# Nanobody mutations at the surface of S-adenosylmethionine decarboxylase

The target is S-adenosylmethionine decarboxylase proenzyme from Bacteria candidate phyla, possibly one domain of it.

Target sequence: MREQALGRHLIVEVFDADPSLLNDAQALEQLLLDAARAAHATVIQSVFHQFSPYGVSGVVVIAESHLAIHTWPEYGYAAIDIFTCGPKMDLDAAIEVIRAGLGGRIFQIEIRRGQGVQSFQCAVGA

Starting nanobody, numbered sequentially along the chain: QVQLQESGGGLVQAGGSLRLSCAASGNTFNLRLMGWYRQAPGKEREFVAAIALSGRAFYADSVKGRFTISRDNAKNTVYLQMNSLKPEDTAVYYCASIPYGYWGQGTQVTVSS

All structures and binding effects here are model predictions, and experiments might show something different.

## CDR3 near the target's N-terminus

How does Tyr100→Arg, in the binder's CDR3, compare with the starting design?

Result: Predicted affinity increases. The tyrosine hydrogen-bonds to the target's Asp18 and rests against both that residue and Leu21. Arginine keeps the Leu21 contact and hydrogen-bonds to Ser20 instead. Its long stem can lie along a hydrophobic side chain, while its positive tip probably suits the neighborhood of acidic Asp18. This mutant becomes the incumbent, the best design so far and the base for further mutations.

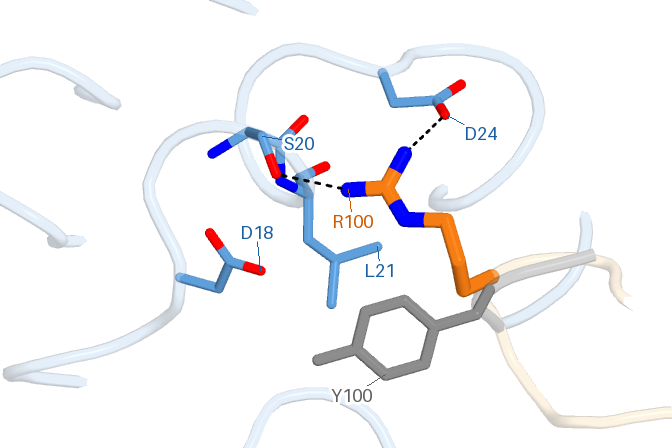
Tyr100→Arg is shown with the old side chain in gray, the new one in orange, and target residues Asp18, Ser20, Leu21 and Asp24 in blue. The close-ups each come from a single predicted structure, whose polar contacts are dashed; the text follows the consensus of the predictions, so the two can differ.

## CDR1 and CDR2 along the helix from Asp92 to Leu102

What happens with Leu33→Tyr in CDR1?

Result: The predicted effect is strongly negative. The binder's Leu33 sits against the target's Val97 and Ala100, a small nonpolar patch. With tyrosine, the model cannot place the binder reliably. A larger, rigid ring with a polar hydroxyl may be too much for this space, and the incumbent keeps its leucine.

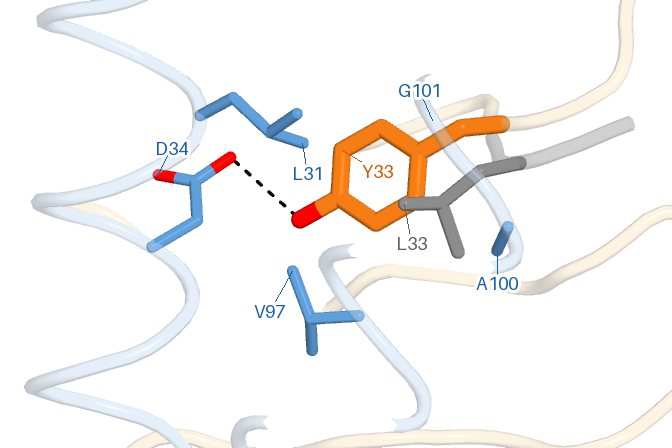
Leu33→Tyr is seen with target residues Leu31, Asp34, Val97, Ala100 and Gly101.

How does Arg56→Tyr fare in CDR2?

Result: This mutant is expected to be a much weaker binder. In the incumbent, Arg56 lies against the target's Glu96, whereas the tyrosine version has no dependable binding pose. Removing a positive charge beside an acidic stretch of helix is a plausible cause.

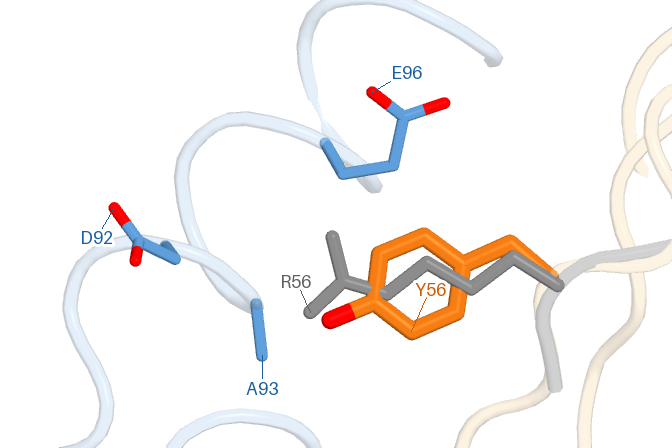
Arg56→Tyr is overlaid on the incumbent's pose, near target residues Asp92, Ala93 and Glu96.

What does Arg32→Glu do in CDR1?

Result: Predicted affinity decreases sharply. The binder's Arg32 hydrogen-bonds to the backbone of the target's Ala100 and Gly101, and with glutamate the docking becomes uncertain. Near the C-terminal end of a helix, exposed carbonyl oxygens welcome hydrogen-bond donors and positive charge. Glutamate offers neither and would probably be repelled.

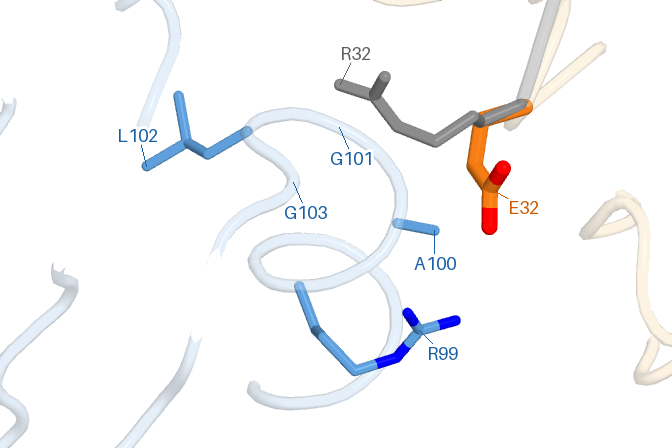
Arg32→Glu appears beside the target segment from Arg99 to Gly103.

What is the effect of Arg56→Val in CDR2?

Result: The predicted effect is negative by a wide margin. Arginine's contact with the target's Glu96 gives way to a complex the model cannot settle. Small valine fails as bulky tyrosine does, which suggests that the missing charge matters more than size alone.

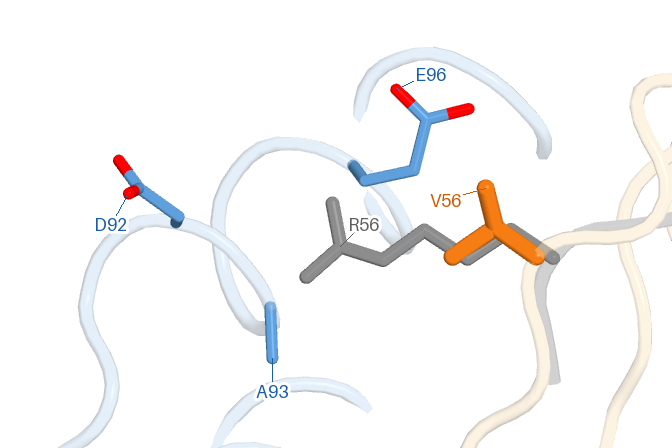
Arg56→Val is shown with target residues Asp92, Ala93 and Glu96.

How does the binder respond to Phe58→Gly, also in CDR2?

Result: A far weaker binder is expected. The Phe58 ring bridges two target helices, touching Ala38 on one and Ala93, Glu96 and Val97 on the other. Glycine has no side chain to cover this largely nonpolar surface and makes the backbone more flexible. Either change could account for the lack of a trustworthy pose.

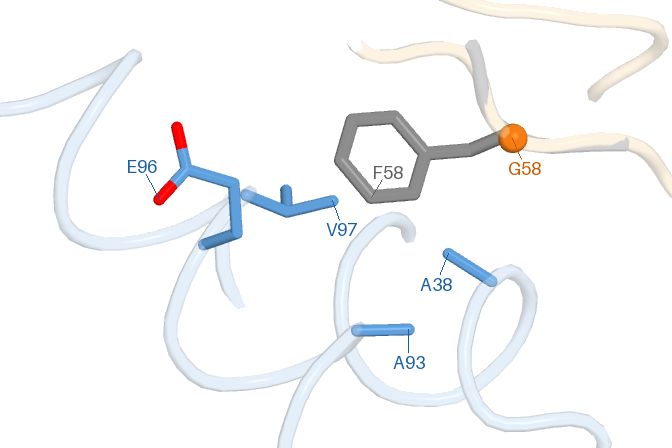
Phe58→Gly is superimposed on the incumbent's pose, with target residues Ala38, Ala93, Glu96 and Val97.

What follows from Ala52→Ile in CDR2?

Result: Predicted affinity increases greatly. The binder's alanine only grazes the target's Ala100, while isoleucine sits firmly against it, probably filling a gap with nonpolar surface. Elsewhere, the binder's Ile98 gains contact with the target's Gln30 and Leu31, and framework residue Phe47 loses contact with the target's Asp34. Some of the benefit may therefore come from a reseating of the interface. The new incumbent carries Tyr100→Arg + Ala52→Ile.

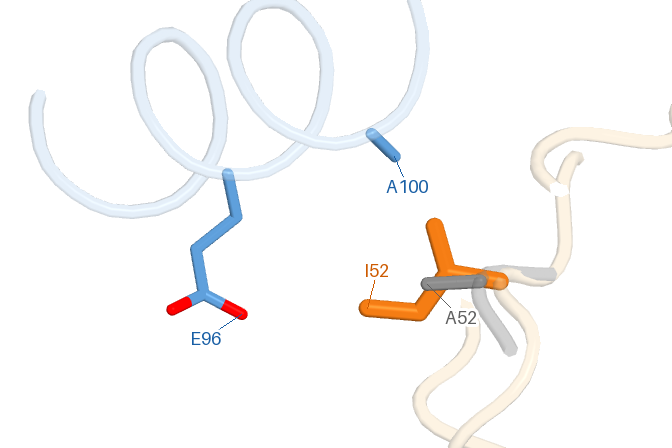
Ala52→Ile is drawn next to target residues Glu96 and Ala100.

## CDR3 and CDR1 facing the target from Asp18 to Asp34

How does Ile98→Ser in CDR3 compare with this incumbent?

Result: The predicted effect is strongly negative. Isoleucine nestles against the target's Gln30 and Leu31. Serine gives up that packing and hydrogen-bonds to Asp34, while the binder's Phe47 loses touch with the target's Ala38. The new bond apparently cannot repay the lost packing, perhaps because both polar groups must shed water to form it.

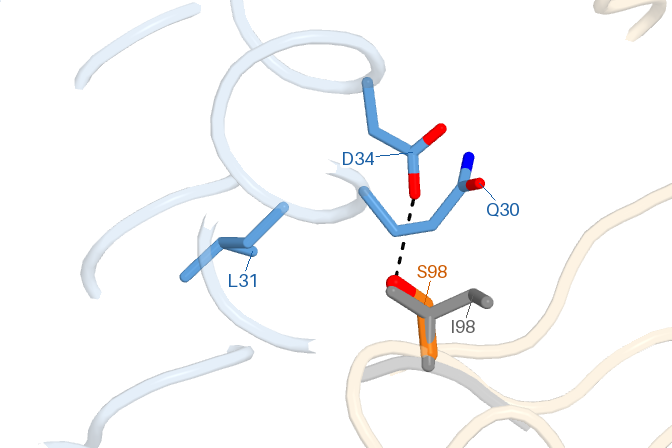
Ile98→Ser is shown facing target residues Gln30, Leu31 and Asp34.

What happens with Arg100→Ile in CDR3?

Result: Predicted affinity decreases steeply. In the current incumbent, Arg100 forms a salt bridge with the target's Asp18, in addition to its hydrogen bond to Ser20 and its contact with Leu21. Isoleucine could in principle pack on a leucine, but it cannot make either polar interaction, and no reliable complex emerges. Hydrophobicity alone seems insufficient here.

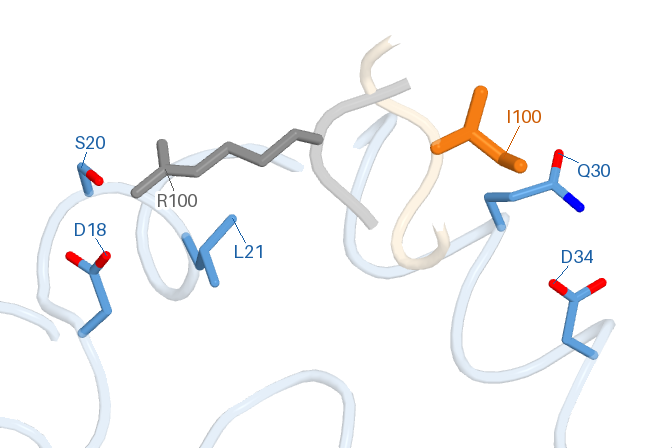
Arg100→Ile is placed on the incumbent's pose, with target residues including Asp18, Ser20 and Leu21.

What does Asn30→Asp in CDR1 do?

Result: The mutant is expected to be a stronger binder. Neither asparagine nor aspartate touches the target consistently, so direct contacts do not explain the gain. The neighboring binder residue Phe29 now rests on the target's Asp18, while Phe47 loses its contact with Ala38. A shift in the CDR1 loop is one possible reason. The incumbent now carries Tyr100→Arg + Ala52→Ile + Asn30→Asp.

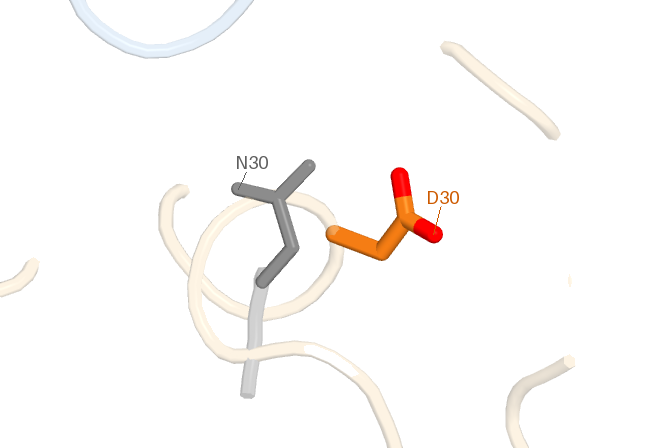
Asn30→Asp is shown alone, with no target residue near enough to be drawn.

## CDR2 around the target's Asp92 and Glu96

How does Arg56→Phe in CDR2 fare on this background?

Result: The predicted effect is negative, and large. In this incumbent, Arg56 makes a salt bridge with the target's Asp92, which phenylalanine trades for packing on Ala93.

The change spreads across the interface. The binder's Phe58 leaves the target's Ala93 and picks up Asp34 and Arg37. Framework residue Tyr37 gains a hydrogen bond to the target's Gln30 but stops packing on Asp34, and the binder's Leu33 loses the target's Ala100. The new contacts do not compensate, which suggests that the arginine helps hold the binder in register.

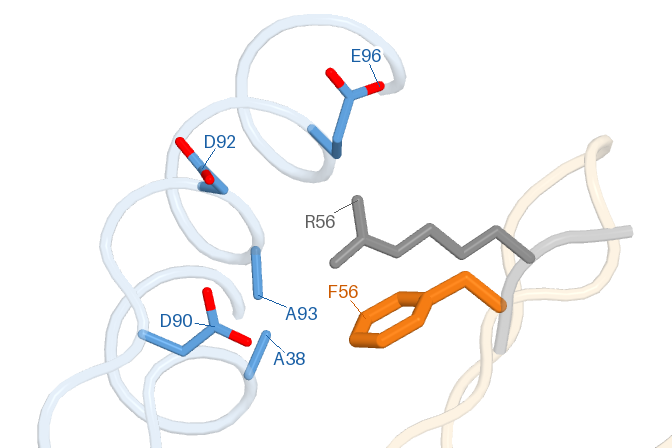
Arg56→Phe is seen among target residues Ala38, Asp90, Asp92, Ala93 and Glu96.

What is the effect of Phe58→Met in CDR2?

Result: Predicted affinity decreases a great deal. Phenylalanine covers the target's Ala38, Ala93, Glu96 and Val97, while methionine leaves the binder's placement in doubt. Methionine is hydrophobic and fairly large, but it is also narrow and flexible. Taken together with the glycine mutant, this suggests that the patch favors a broad, rigid ring.

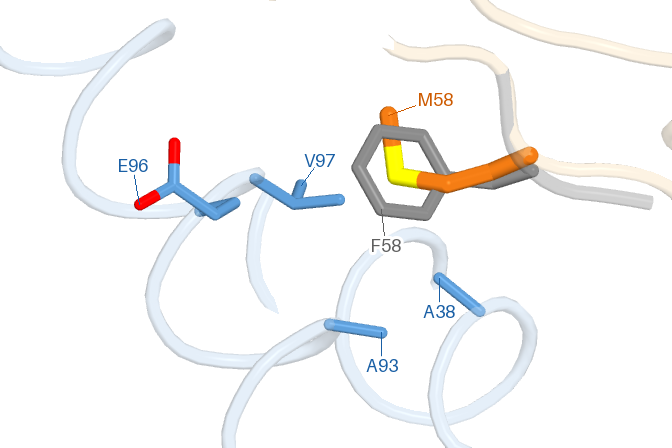
Phe58→Met is drawn with target residues Ala38, Ala93, Glu96 and Val97.

What comes of Arg56→His in CDR2?

Result: The model expects a much weaker binder and finds no convincing pose for it. Histidine is shorter than arginine and mostly uncharged at neutral pH, so it is a poor substitute in the salt bridge to the target's Asp92. Like tyrosine, valine and phenylalanine, it lacks the long reach and steady positive charge that this site appears to favor.

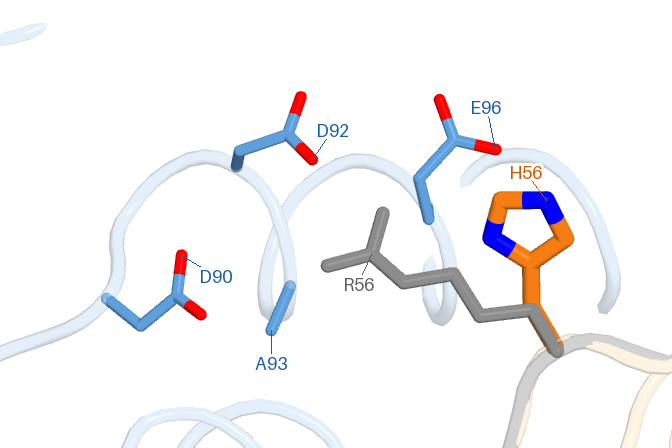
Arg56→His is laid over the incumbent's pose, near target residues Asp90, Asp92, Ala93 and Glu96.

## CDR3 around the target's Leu21

How does Pro99→Ala in CDR3 perform?

Result: The predicted effect is heavily negative. The binder's Pro99 tucks against the target's Leu21, Ala27 and Gly101, where separate stretches of the chain meet. With alanine, the binding mode is unresolved. Alanine offers less surface and releases proline's restraint on the backbone, which may also unsettle the neighboring Ile98 and Arg100.

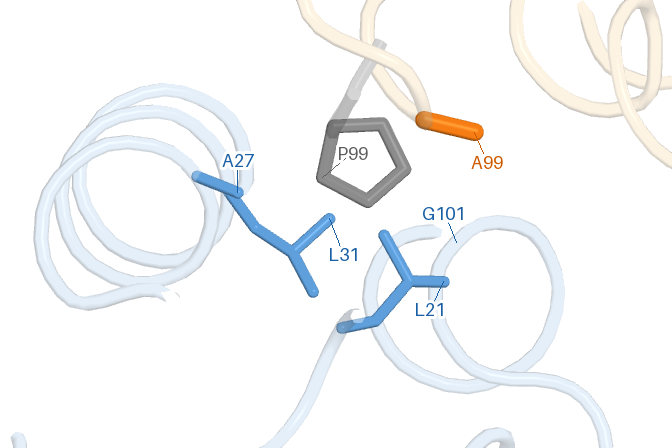
Pro99→Ala is overlaid on the incumbent's pose, with target residues Leu21, Ala27, Leu31 and Gly101.

What happens with Arg100→His in CDR3?

Result: Predicted affinity decreases substantially. Histidine still touches the target's Leu21, but the salt bridge to Asp18 and the hydrogen bond to Ser20 disappear. Farther away, the binder's Arg56 loses its salt bridge to Asp92, and its Ile98 slips off the target's Gln30. Arginine outperforms tyrosine, isoleucine and histidine here, probably because it combines packing with a far-reaching charged tip.

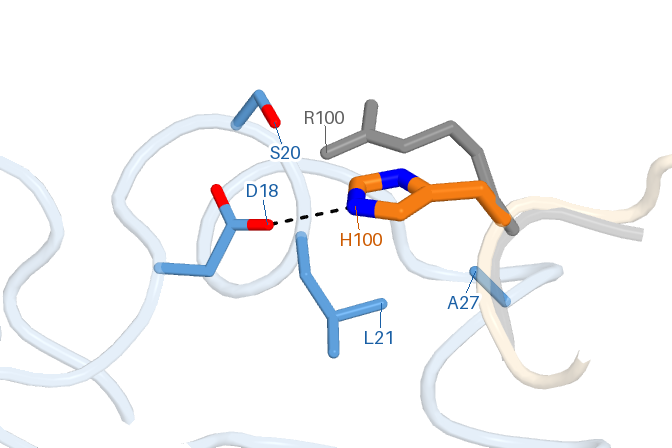
Arg100→His is shown beside target residues Asp18, Ser20, Leu21 and Ala27.

What does Pro99→Leu do in CDR3?

Result: This mutant is expected to be a far weaker binder. Proline's fit against the target's Leu21, Ala27 and Gly101 is replaced by an uncertain docking. Since both smaller alanine and larger leucine fail, the likely requirement is proline's compact ring and the loop shape it imposes.

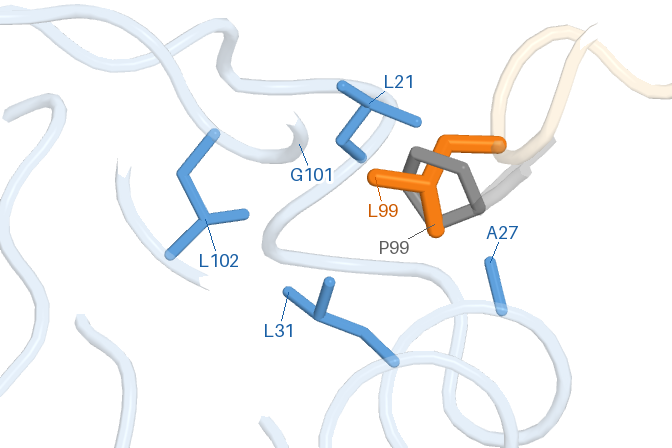
Pro99→Leu appears with target residues Leu21, Ala27, Leu31, Gly101 and Leu102.

## CDR2 opposite the target's Ala100

How does Ile52→His in CDR2 compare with the incumbent?

Result: The predicted effect is severely negative. Isoleucine presses on the target's Ala100, whereas histidine yields no credible arrangement of the complex. Its flat, polar ring would find no hydrogen-bond partner in an alanine methyl group. With alanine apparently too small, this position seems to favor a medium-sized aliphatic side chain.

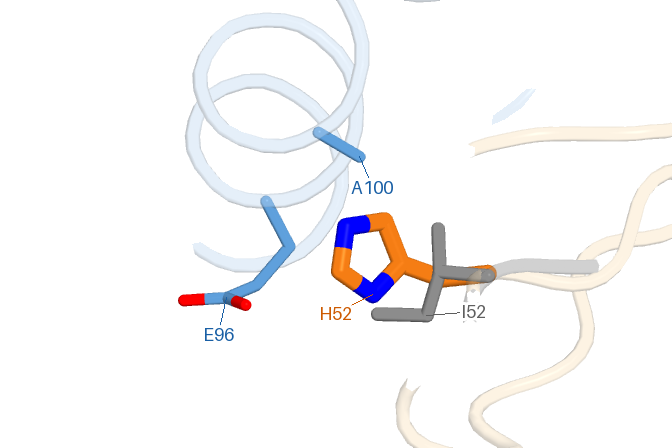
Ile52→His is superimposed on the incumbent's pose, beside target residues Glu96 and Ala100.

## The whole interface

The best design overall carries Asn30→Asp + Ala52→Ile + Tyr100→Arg. Its interface is modelled with confidence, and it is expected to be a much stronger binder than the starting nanobody.

Final sequence: QVQLQESGGGLVQAGGSLRLSCAASGNTFDLRLMGWYRQAPGKEREFVAAIILSGRAFYADSVKGRFTISRDNAKNTVYLQMNSLKPEDTAVYYCASIPRGYWGQGTQVTVSS

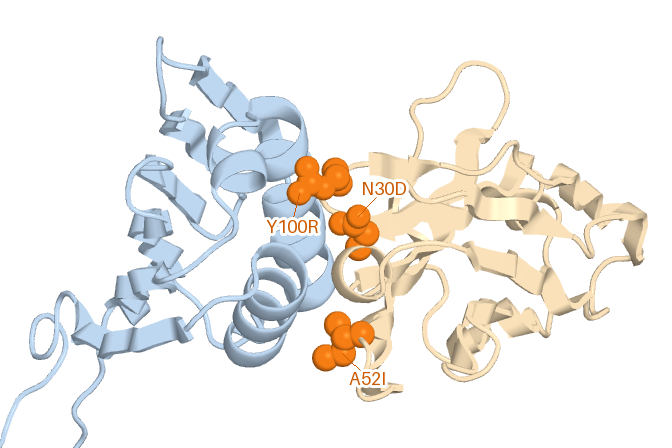
The final complex is shown with the target in pale blue, the binder in pale orange, and the side chains that differ from the start as orange spheres.

The predictions favor a binder with close nonpolar packing on the target's helices, flanked by arginines. In the packed region, they favor leucine at binder position 33 and isoleucine at 52 against the target's Ala100, and phenylalanine at 58 across Ala38, Ala93, Glu96 and Val97. In CDR3, they favor isoleucine at 98 against the target's Gln30 and proline at 99 against Leu21, Ala27 and Gly101.

The favored arginines each have their own partners on the target: Arg32 meets the backbone of Ala100 and Gly101, Arg56 pairs with Asp92, and Arg100 reaches Asp18 and Ser20. Aspartate is preferred to asparagine at binder position 30, although it makes no steady contact. The framework also takes part, with Tyr37, Phe47 and Asp61 meeting the target's Asp34, Arg37 and His40 respectively, but no mutant tests their importance.

The predictions argue against reversing the charge at binder position 32 or replacing the arginines at 56 and 100 with neutral residues, histidine included. They also disfavor polar rings at 33 and 52, a small polar residue at 98, and giving up the rings of Phe58 and Pro99.